Editing a minibinder against an archaeal translation initiation factor

The target is translation initiation factor 2 subunit beta from a Nanoarchaeota archaeon, possibly just one domain of it. The site consists mostly of loops, bordered by helix and strand, and is rich in lysine.

Target sequence: MQSYDELLKRGMAQVPEKTKADDRFEVPKAHVMRAGLKTIVTNFNEIVTALRRKPDHLLKFLLKELATKYEWSGNQLIFQGKFPPELIDKKIDLYVKTYVVCPECKKPDSKIIREGIHSFLKCEACGAKHVISKV

The starting binder, 75 residues long, meets the site with two helices and the loop between them: SSERRRRLYRQLERVEDRFQERLDRLRAKYQYAFENDDDGNRYLRRLRREHFRQQDEILDEYKEVERRFERALAQ

Predicted complex (target, then binder):
């Protein structure tokens, strides 16, 4: 029986490029514009899609981390206050560490489930389940 | 003139920085209330509401200053 590494290598060689790219996990950088005392994130929906999470979940996390209010202008997310792109990227990385990446196997193949009043991060790669805070 | 407009934009930028410093100090003052997400704690909820009340005050002050610069730029 072939090893996992051999099966993965062979499968990647035979899989269409689109499927191979879809399996990679990358956290997009925030695309930020500033206007006065406002910060505009132009690619919020792209980030949410890449993380495979609900928009409201990430948004609520960011609002708490930045201690601010938001509004929408079309597809653009607007925060009150000037926040450098580096800070926003750092907060998104914290979100990924807390709500996306499994602490056991370090893979992002996970989902958030609710059981009663508690929320859990369920890893679909290794099966681990970890209690997480409500955002 | 072009020089007058550039000077006004530099002044506005300095004002923005001062207001942003006030917003940053406000956020730091209430940081504990936002890092400790206990929605059942009435004291923490009150602190978060006070933060937003003060944030609104700072932003309203900034809007008045911004309007003055906009009028000056329109001349």
């Amino acid at each position: 029986m072939q090893s996992y590494d051999e099966l993965l290598k062979r499968g990647m060689a035979q899989v269409p490029e689109k499927t191979k790219a879809d399996d990679r996990f990358e956290v997009p950088k925030a695309h930020v514009m500033r206007a006065g005392l406002k910060t505009i994130v132009t690619n919020f929906n792209e980030i949410v899609t890449a993380l495979r999470r609900k928009p409201d979940h990430l948004l609520k996390f960011l609002l708490k981390e930045l201690a601010t209010k938001y509004e929408w202008s079309g597809n653009q997310l607007i925060f009150q206050g000037k926040f450098p792109p580096e800070l926003i990227d750092k907060k998104i990385d914290l979100y990924v560490k807390t709500y996306v990446v499994c602490p056991e196997c370090k893979k992002p193949d996970s989902k958030i489930i609710r059981e009663g009043i508690h929320s859990f991060l369920k890893c679909e790669a290794c099966g681990a389940k970890h209690v997480i805070s409500k955002v | 003139s072009s020089e007058r407009r550039r000077r006004l934009y530099r002044q506005l930028e300095r004002v923005e920085d001062r207001f942003q410093e006030r917003l940053d100090r406000l956020r730091a003052k209430y940081q504990y209330a936002f890092e400790n997400d206990d929605d059942g704690n009435r004291y923490l909820r009150r602190l978060r509401r006070e933060h937003f009340r003060q944030q609104d005050e700072i932003l309203d002050e900034y809007k008045e200053v911004e309007r003055r610069f906009e009028r000056a730029l329109a001349q």

All structures and changes in binding described here come from computation, with no laboratory measurement. Each trial edits the running best, initially this starting design, and is compared with it.

Trial 1 combines Q20R, D37R and Y62T, and is predicted to be severely damaging. Beforehand, binder Q20 hydrogen-bonds to the backbone of target K82, binder D37 forms a salt bridge with target K64, and binder Y62 rests against target L37. The variant has no reliable pose. Arginines facing lysines may be repelled, but no edit can be singled out.

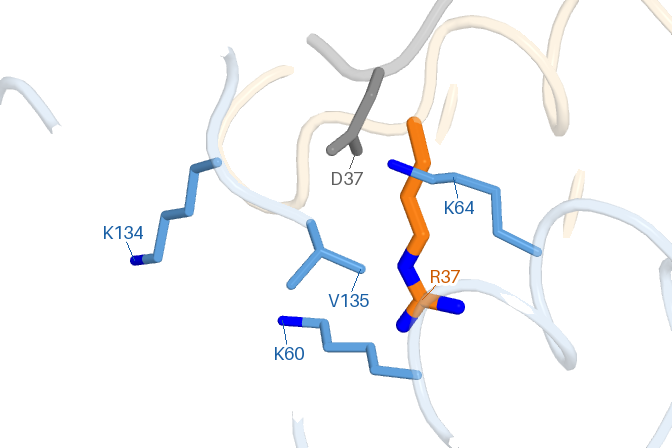
D37R, overlaid on the earlier pose near target K60 and K64, with the old side chain gray, the new one orange and target residues blue. Here and below, any dashes link polar atoms that lie close in one sampled model; some don't hold up in repeat predictions, and the text doesn't count them.

Trial 2, with F19M, R27E and F34Y, also ranks far worse. These first-helix positions originally cover target L37, A67, and K64 with A67, respectively. The variant cannot be placed with confidence, so the effect of reversing the charge at binder position 27 remains entangled with the other edits.

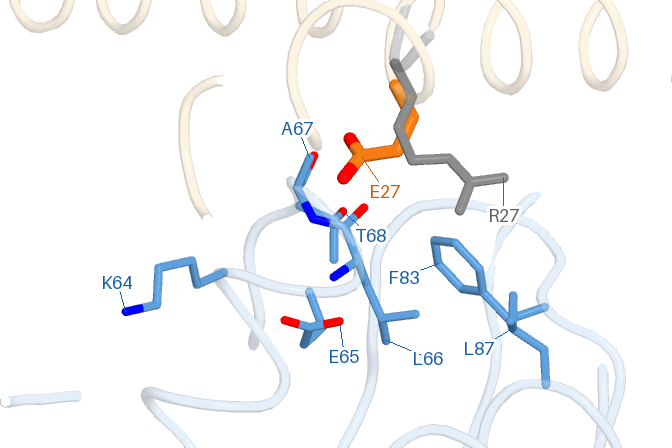
R27E, overlaid on the earlier pose near target E65, L66 and A67.

In trial 3, L23I, R27K and D37Y are predicted to weaken binding greatly. Binder I23 only grazes target L37, much as leucine did, and binder K27 still meets target A67. The new tyrosine lies against target K64 but cannot form a salt bridge. Binder H51 and Q55 also lose hydrogen bonds to target A67 and T68, so the disturbance may spread across the interface.

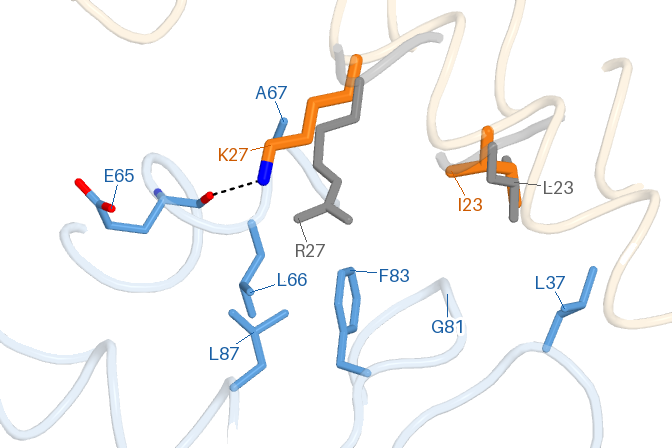
R27K and L23I, with target L37, A67 and G81.

Trial 4 makes R27M, F34A and L59F, and comes out far behind in the prediction. Binder M27 merely brushes target A67, A34 has no lasting contact, and F59 keeps the leucine's partners, target L37 and Q80. Binder Y30 gains contact with A67, while Q55 loses its bond to target T68. Thinner packing from the first helix is one possible cause.

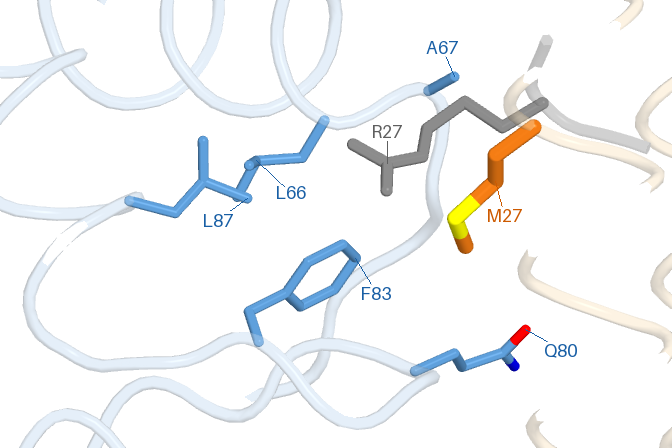
R27M, with target L66, A67 and F83.

Trial 5 makes the single edit Q20M, which is predicted to be strongly damaging. Methionine lies against target L37 and K82, but its side chain cannot repeat glutamine's hydrogen bond to the K82 backbone. A long nonpolar group may be a poor match for exposed polar backbone.

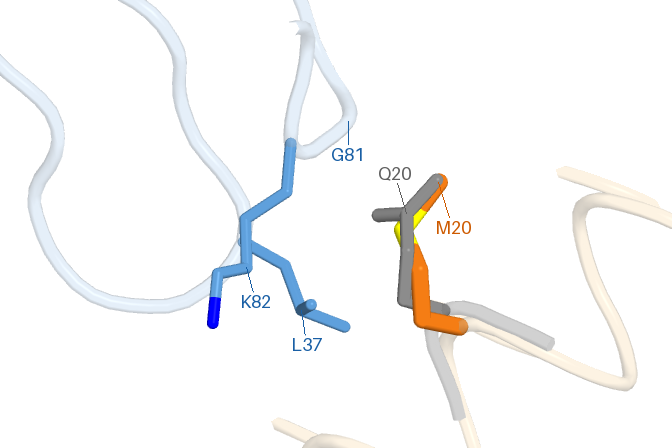
Q20M, with target L37, G81 and K82.

Trial 6, H51Y, is predicted to be tolerated, with little change. Like histidine, tyrosine offers a ring to cover target A67 and a polar group to bond with its backbone. Binder Q55 loses its hydrogen bond to target T68 at no evident cost. The edit is not kept.

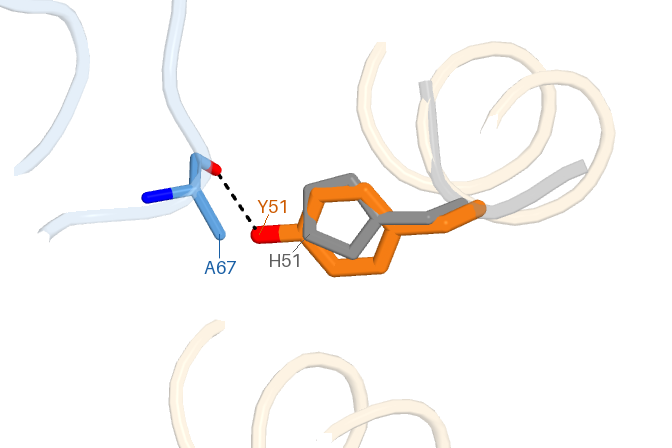
H51Y beside target A67.

With E16Q, trial 7 ranks about level with the running best, which stays unchanged. Glutamine sits against target G36 just as glutamate does, suggesting that this contact does not need a negative charge.

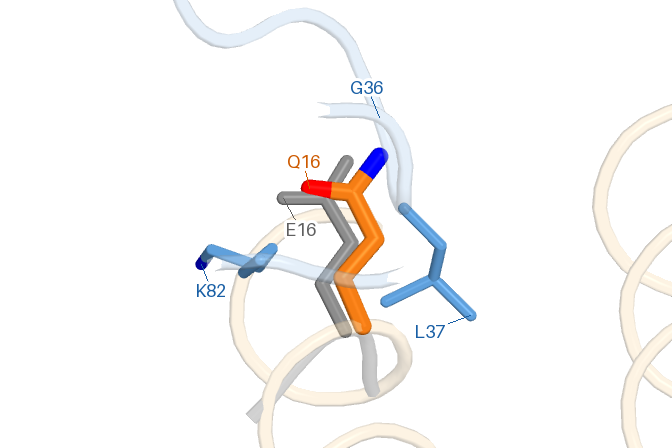
E16Q, with target G36, L37 and K82.

Trial 8 brings together F19P, D37Y and Y62T, and ranks much worse. Binder P19 and T62 both still touch target L37, while tyrosine again replaces the salt bridge to target K64 with simple packing. That loss could contribute, as could proline's tendency to disrupt a helix.

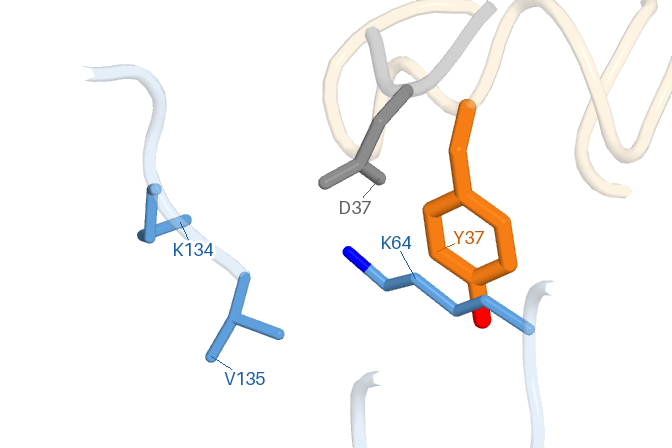
D37Y, with target K64, K134 and V135.

Trial 9, E16D, is predicted to weaken binding sharply. Aspartate keeps the charge but is a carbon shorter, and it only skims target G36 and L37, while binder Q20 picks up contact with L37. Reach may matter in this setting, though the contact changes are small for so large an effect.

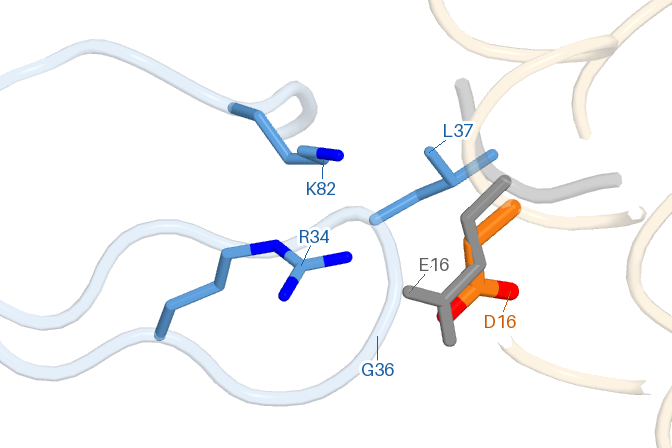
E16D, with target R34, G36 and L37.

Trial 10, Q55F, is predicted to be advantageous. Glutamine's hydrogen bonds to target T68 and the A67 backbone give way to a ring lying across target T68, K69 and Q80. Binder Q20 also gains contact with target G81. Even polar side chains have carbon-rich stems, and covering them plausibly repays the lost bonds. This variant becomes the running best.

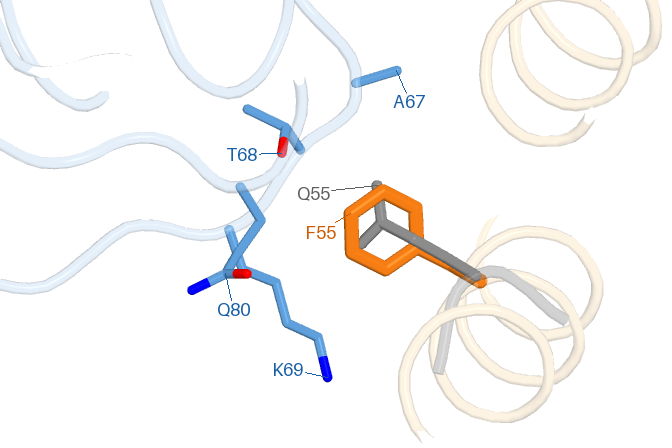
Q55F, with target T68, K69 and Q80.

Trial 11 adds E16D, H51Y and L59V, and comes out ahead in the prediction. Binder D16 touches target G36 but gives up a salt bridge to target R34 that E16 makes in the running best. Binder Y51 restores the bond to the target A67 backbone, which H51 has by now lost. Binder V59 still meets target Q80, and F19 regains target L37.

All three edits are carried forward, with no way to divide the credit. On the starting design, E16D alone ranks far worse and H51Y alone about level, so an edit's record in one setting need not predict how a combination fares in another.

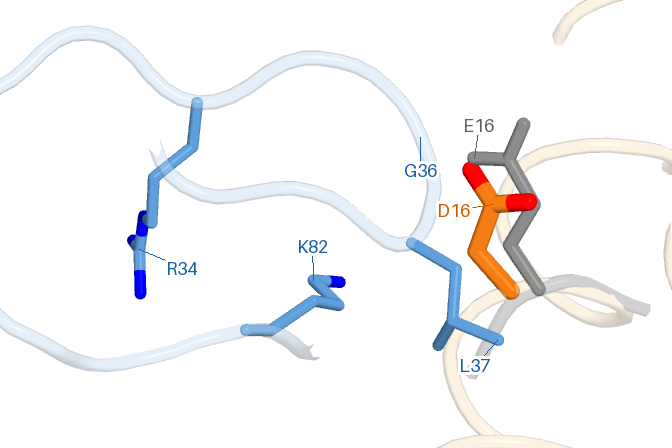
E16D, with target R34, G36 and K82.

Trial 12, with Q20R, F34Y and D56E, is predicted to be heavily damaging. In the running best, binder Q20 nestles among target L37, G81 and K82, F34 covers target A67, and D56 pairs with target K69. No dependable pose emerges for the variant. Q20R and F34Y each appear in an earlier combination with the same fate, but neither is tested alone.

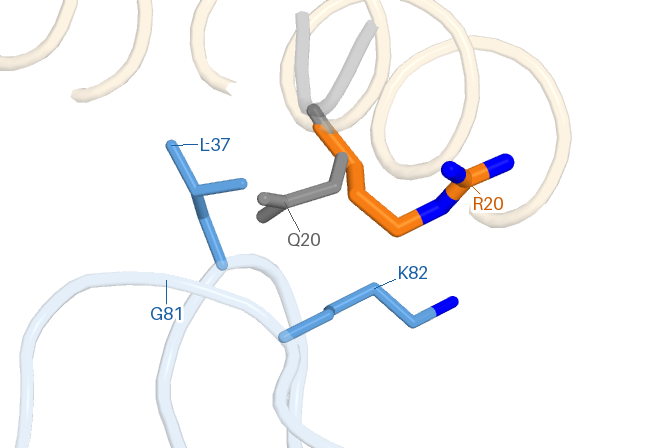
Q20R, with target L37, G81 and K82.

In trial 13, Q20S leaves predicted binding essentially unchanged and is not adopted. Serine retains contact with target K82 but loses the backbone bond and the packing on target L37 and G81, while binder R27 gains target F83. The bond is therefore dispensable here. Methionine's earlier penalty may reflect its nonpolar bulk, or the different starting point.

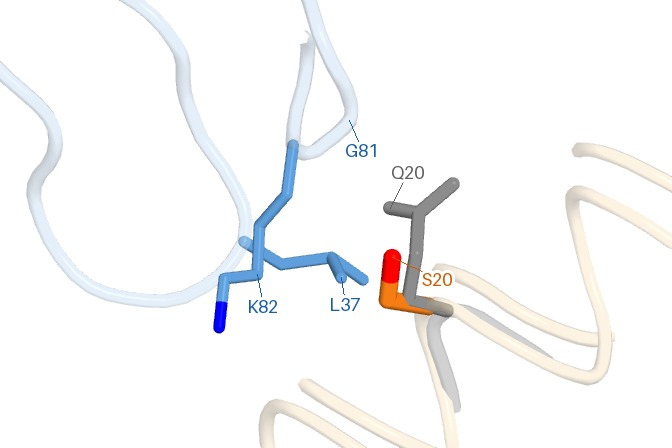
Q20S, with target L37, G81 and K82.

Trial 14, R27K, ranks about the same and is likewise set aside. Binder R27 now bonds to the backbone of target E65 and L66 and lies along L66 and A67, close to the like charge of target K91. Lysine keeps only the A67 contact, so those hydrogen bonds appear optional.

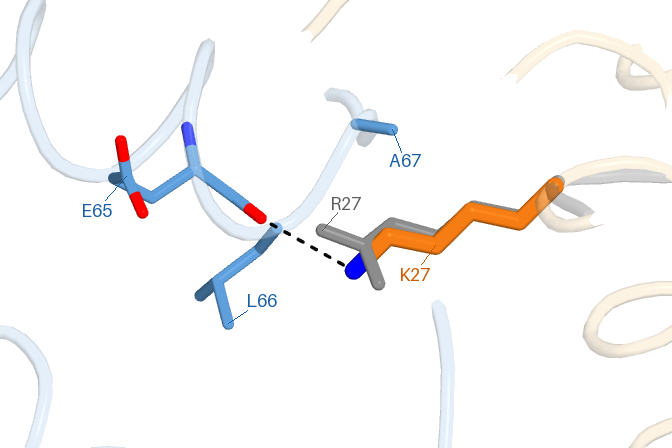
R27K, with target E65, L66 and A67.

Trial 15, R27I, falls far behind in the prediction. Isoleucine hardly reaches target L66, and it loses both the backbone bonds and the A67 contact. Since lysine manages without the bonds, the likelier need is length, positive charge or both, which a short, branched hydrocarbon cannot supply.

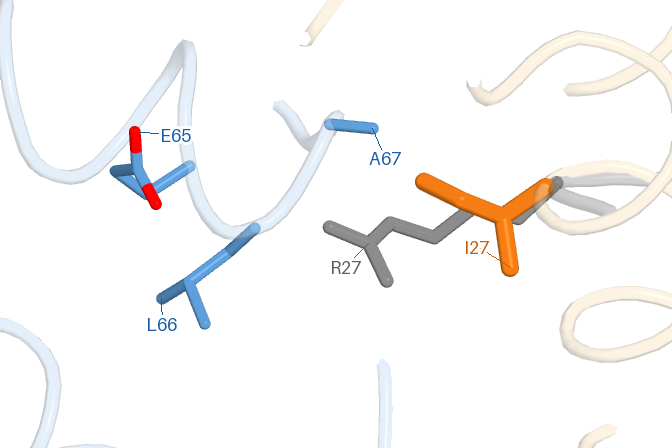
R27I, with target E65, L66 and A67.

Trial 16 combines D17Y, Q20N and L23P, and is predicted to weaken binding drastically. The original residues provide a salt bridge to target K82, a bond to its backbone and packing on target L37, respectively. The variant's placement is uncertain. Removing the acid and putting proline within a helix are both plausible causes.

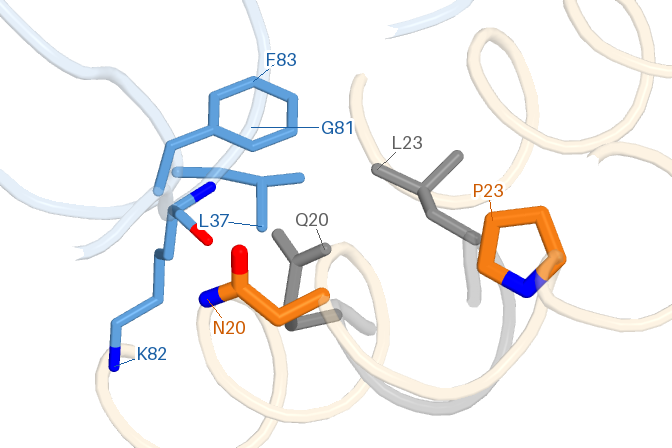
Q20N and L23P, overlaid on the earlier pose near target L37, G81 and K82.

Trial 17, F34L, is predicted to be tolerated without gain, and the running best stands. Leucine covers target A67 as phenylalanine does, so a sizeable nonpolar side chain seems sufficient without a ring.

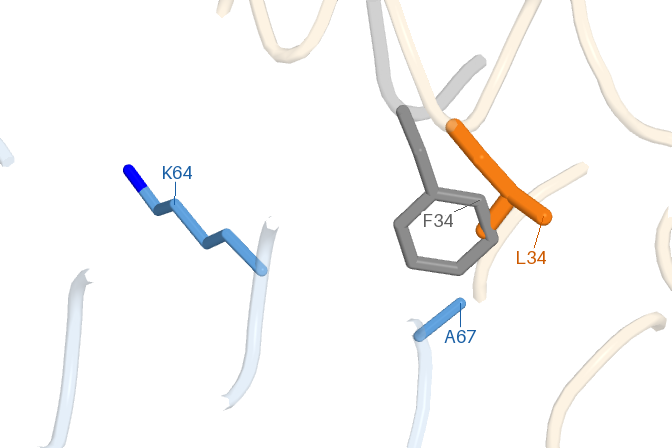
F34L, with target K64 and A67.

For Y62A, in trial 18, the prediction hardly moves, and the edit is dropped. Alanine has only a glancing contact with target L37, where tyrosine lies firmly against it. Binder F19, Q20 and L23 also meet L37 in the running best, which may make the tyrosine redundant.

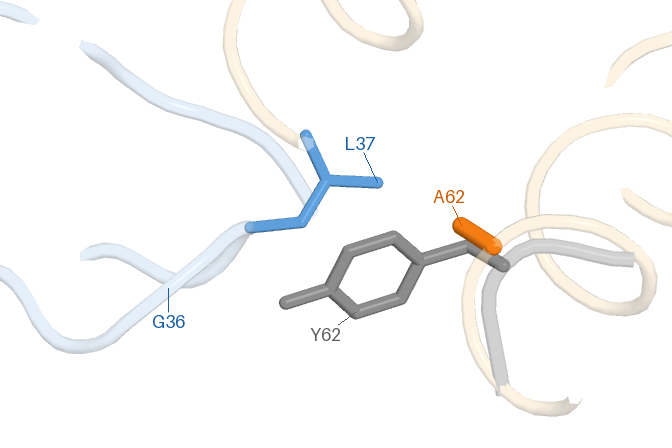
Y62A, with target G36 and L37.

Trial 19, N36D, ranks neither better nor worse and is not retained. The asparagine in the binder's loop has no persistent target contact. Aspartate just brushes target K64 without forming a salt bridge, and binder R27 gains contact with target F83. The added charge is probably too peripheral to help.

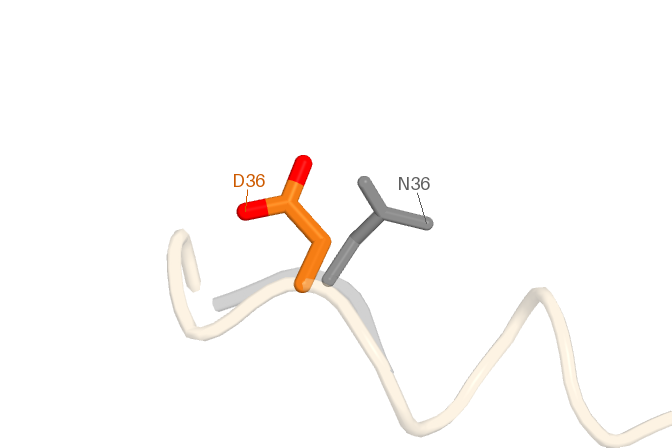
N36D, with no target residue near enough to be drawn.

The overall best is the design from trial 11, carrying E16D, H51Y, Q55F and L59V. It ranks far better than the start, and its predicted interface is confident.

Final sequence: SSERRRRLYRQLERVDDRFQERLDRLRAKYQYAFENDDDGNRYLRRLRREYFRQFDEIVDEYKEVERRFERALAQ

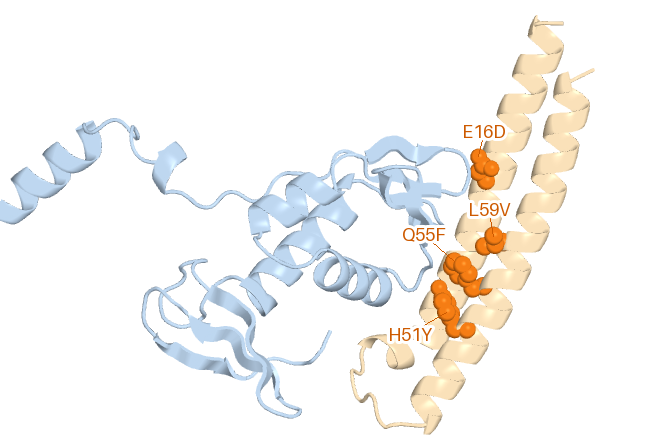
The final complex, with the target pale blue, the binder pale orange and side chains that differ from the start as orange spheres.

The predictions favor a binder that covers the target loop from A67 to K69. Phenylalanine at binder position 55, spanning target T68, K69 and Q80, is the only edit shown to help on its own. Binder F52 lies on the same loop, and position 51 suits a ring that can hydrogen-bond to the target A67 backbone. Near A67, binder position 27 favors long, basic arginine or lysine, and position 34 accepts phenylalanine or leucine.

Around target L37, G81 and K82, the favored design has nonpolar residues at binder positions 19 and 23 and polar glutamine at 20, where serine also serves. Binder D17 and D56 pair with target K82 and K69, though neither is tested alone. Binder positions 36 and 62 appear permissive, while shortening position 16 has mixed results.

The predictions argue against methionine at binder position 20 and isoleucine at 27. More tentatively, because the evidence comes only from combined edits, they also discourage arginine at 20, tyrosine at 34, replacing the binder's D37, and proline in the first helix.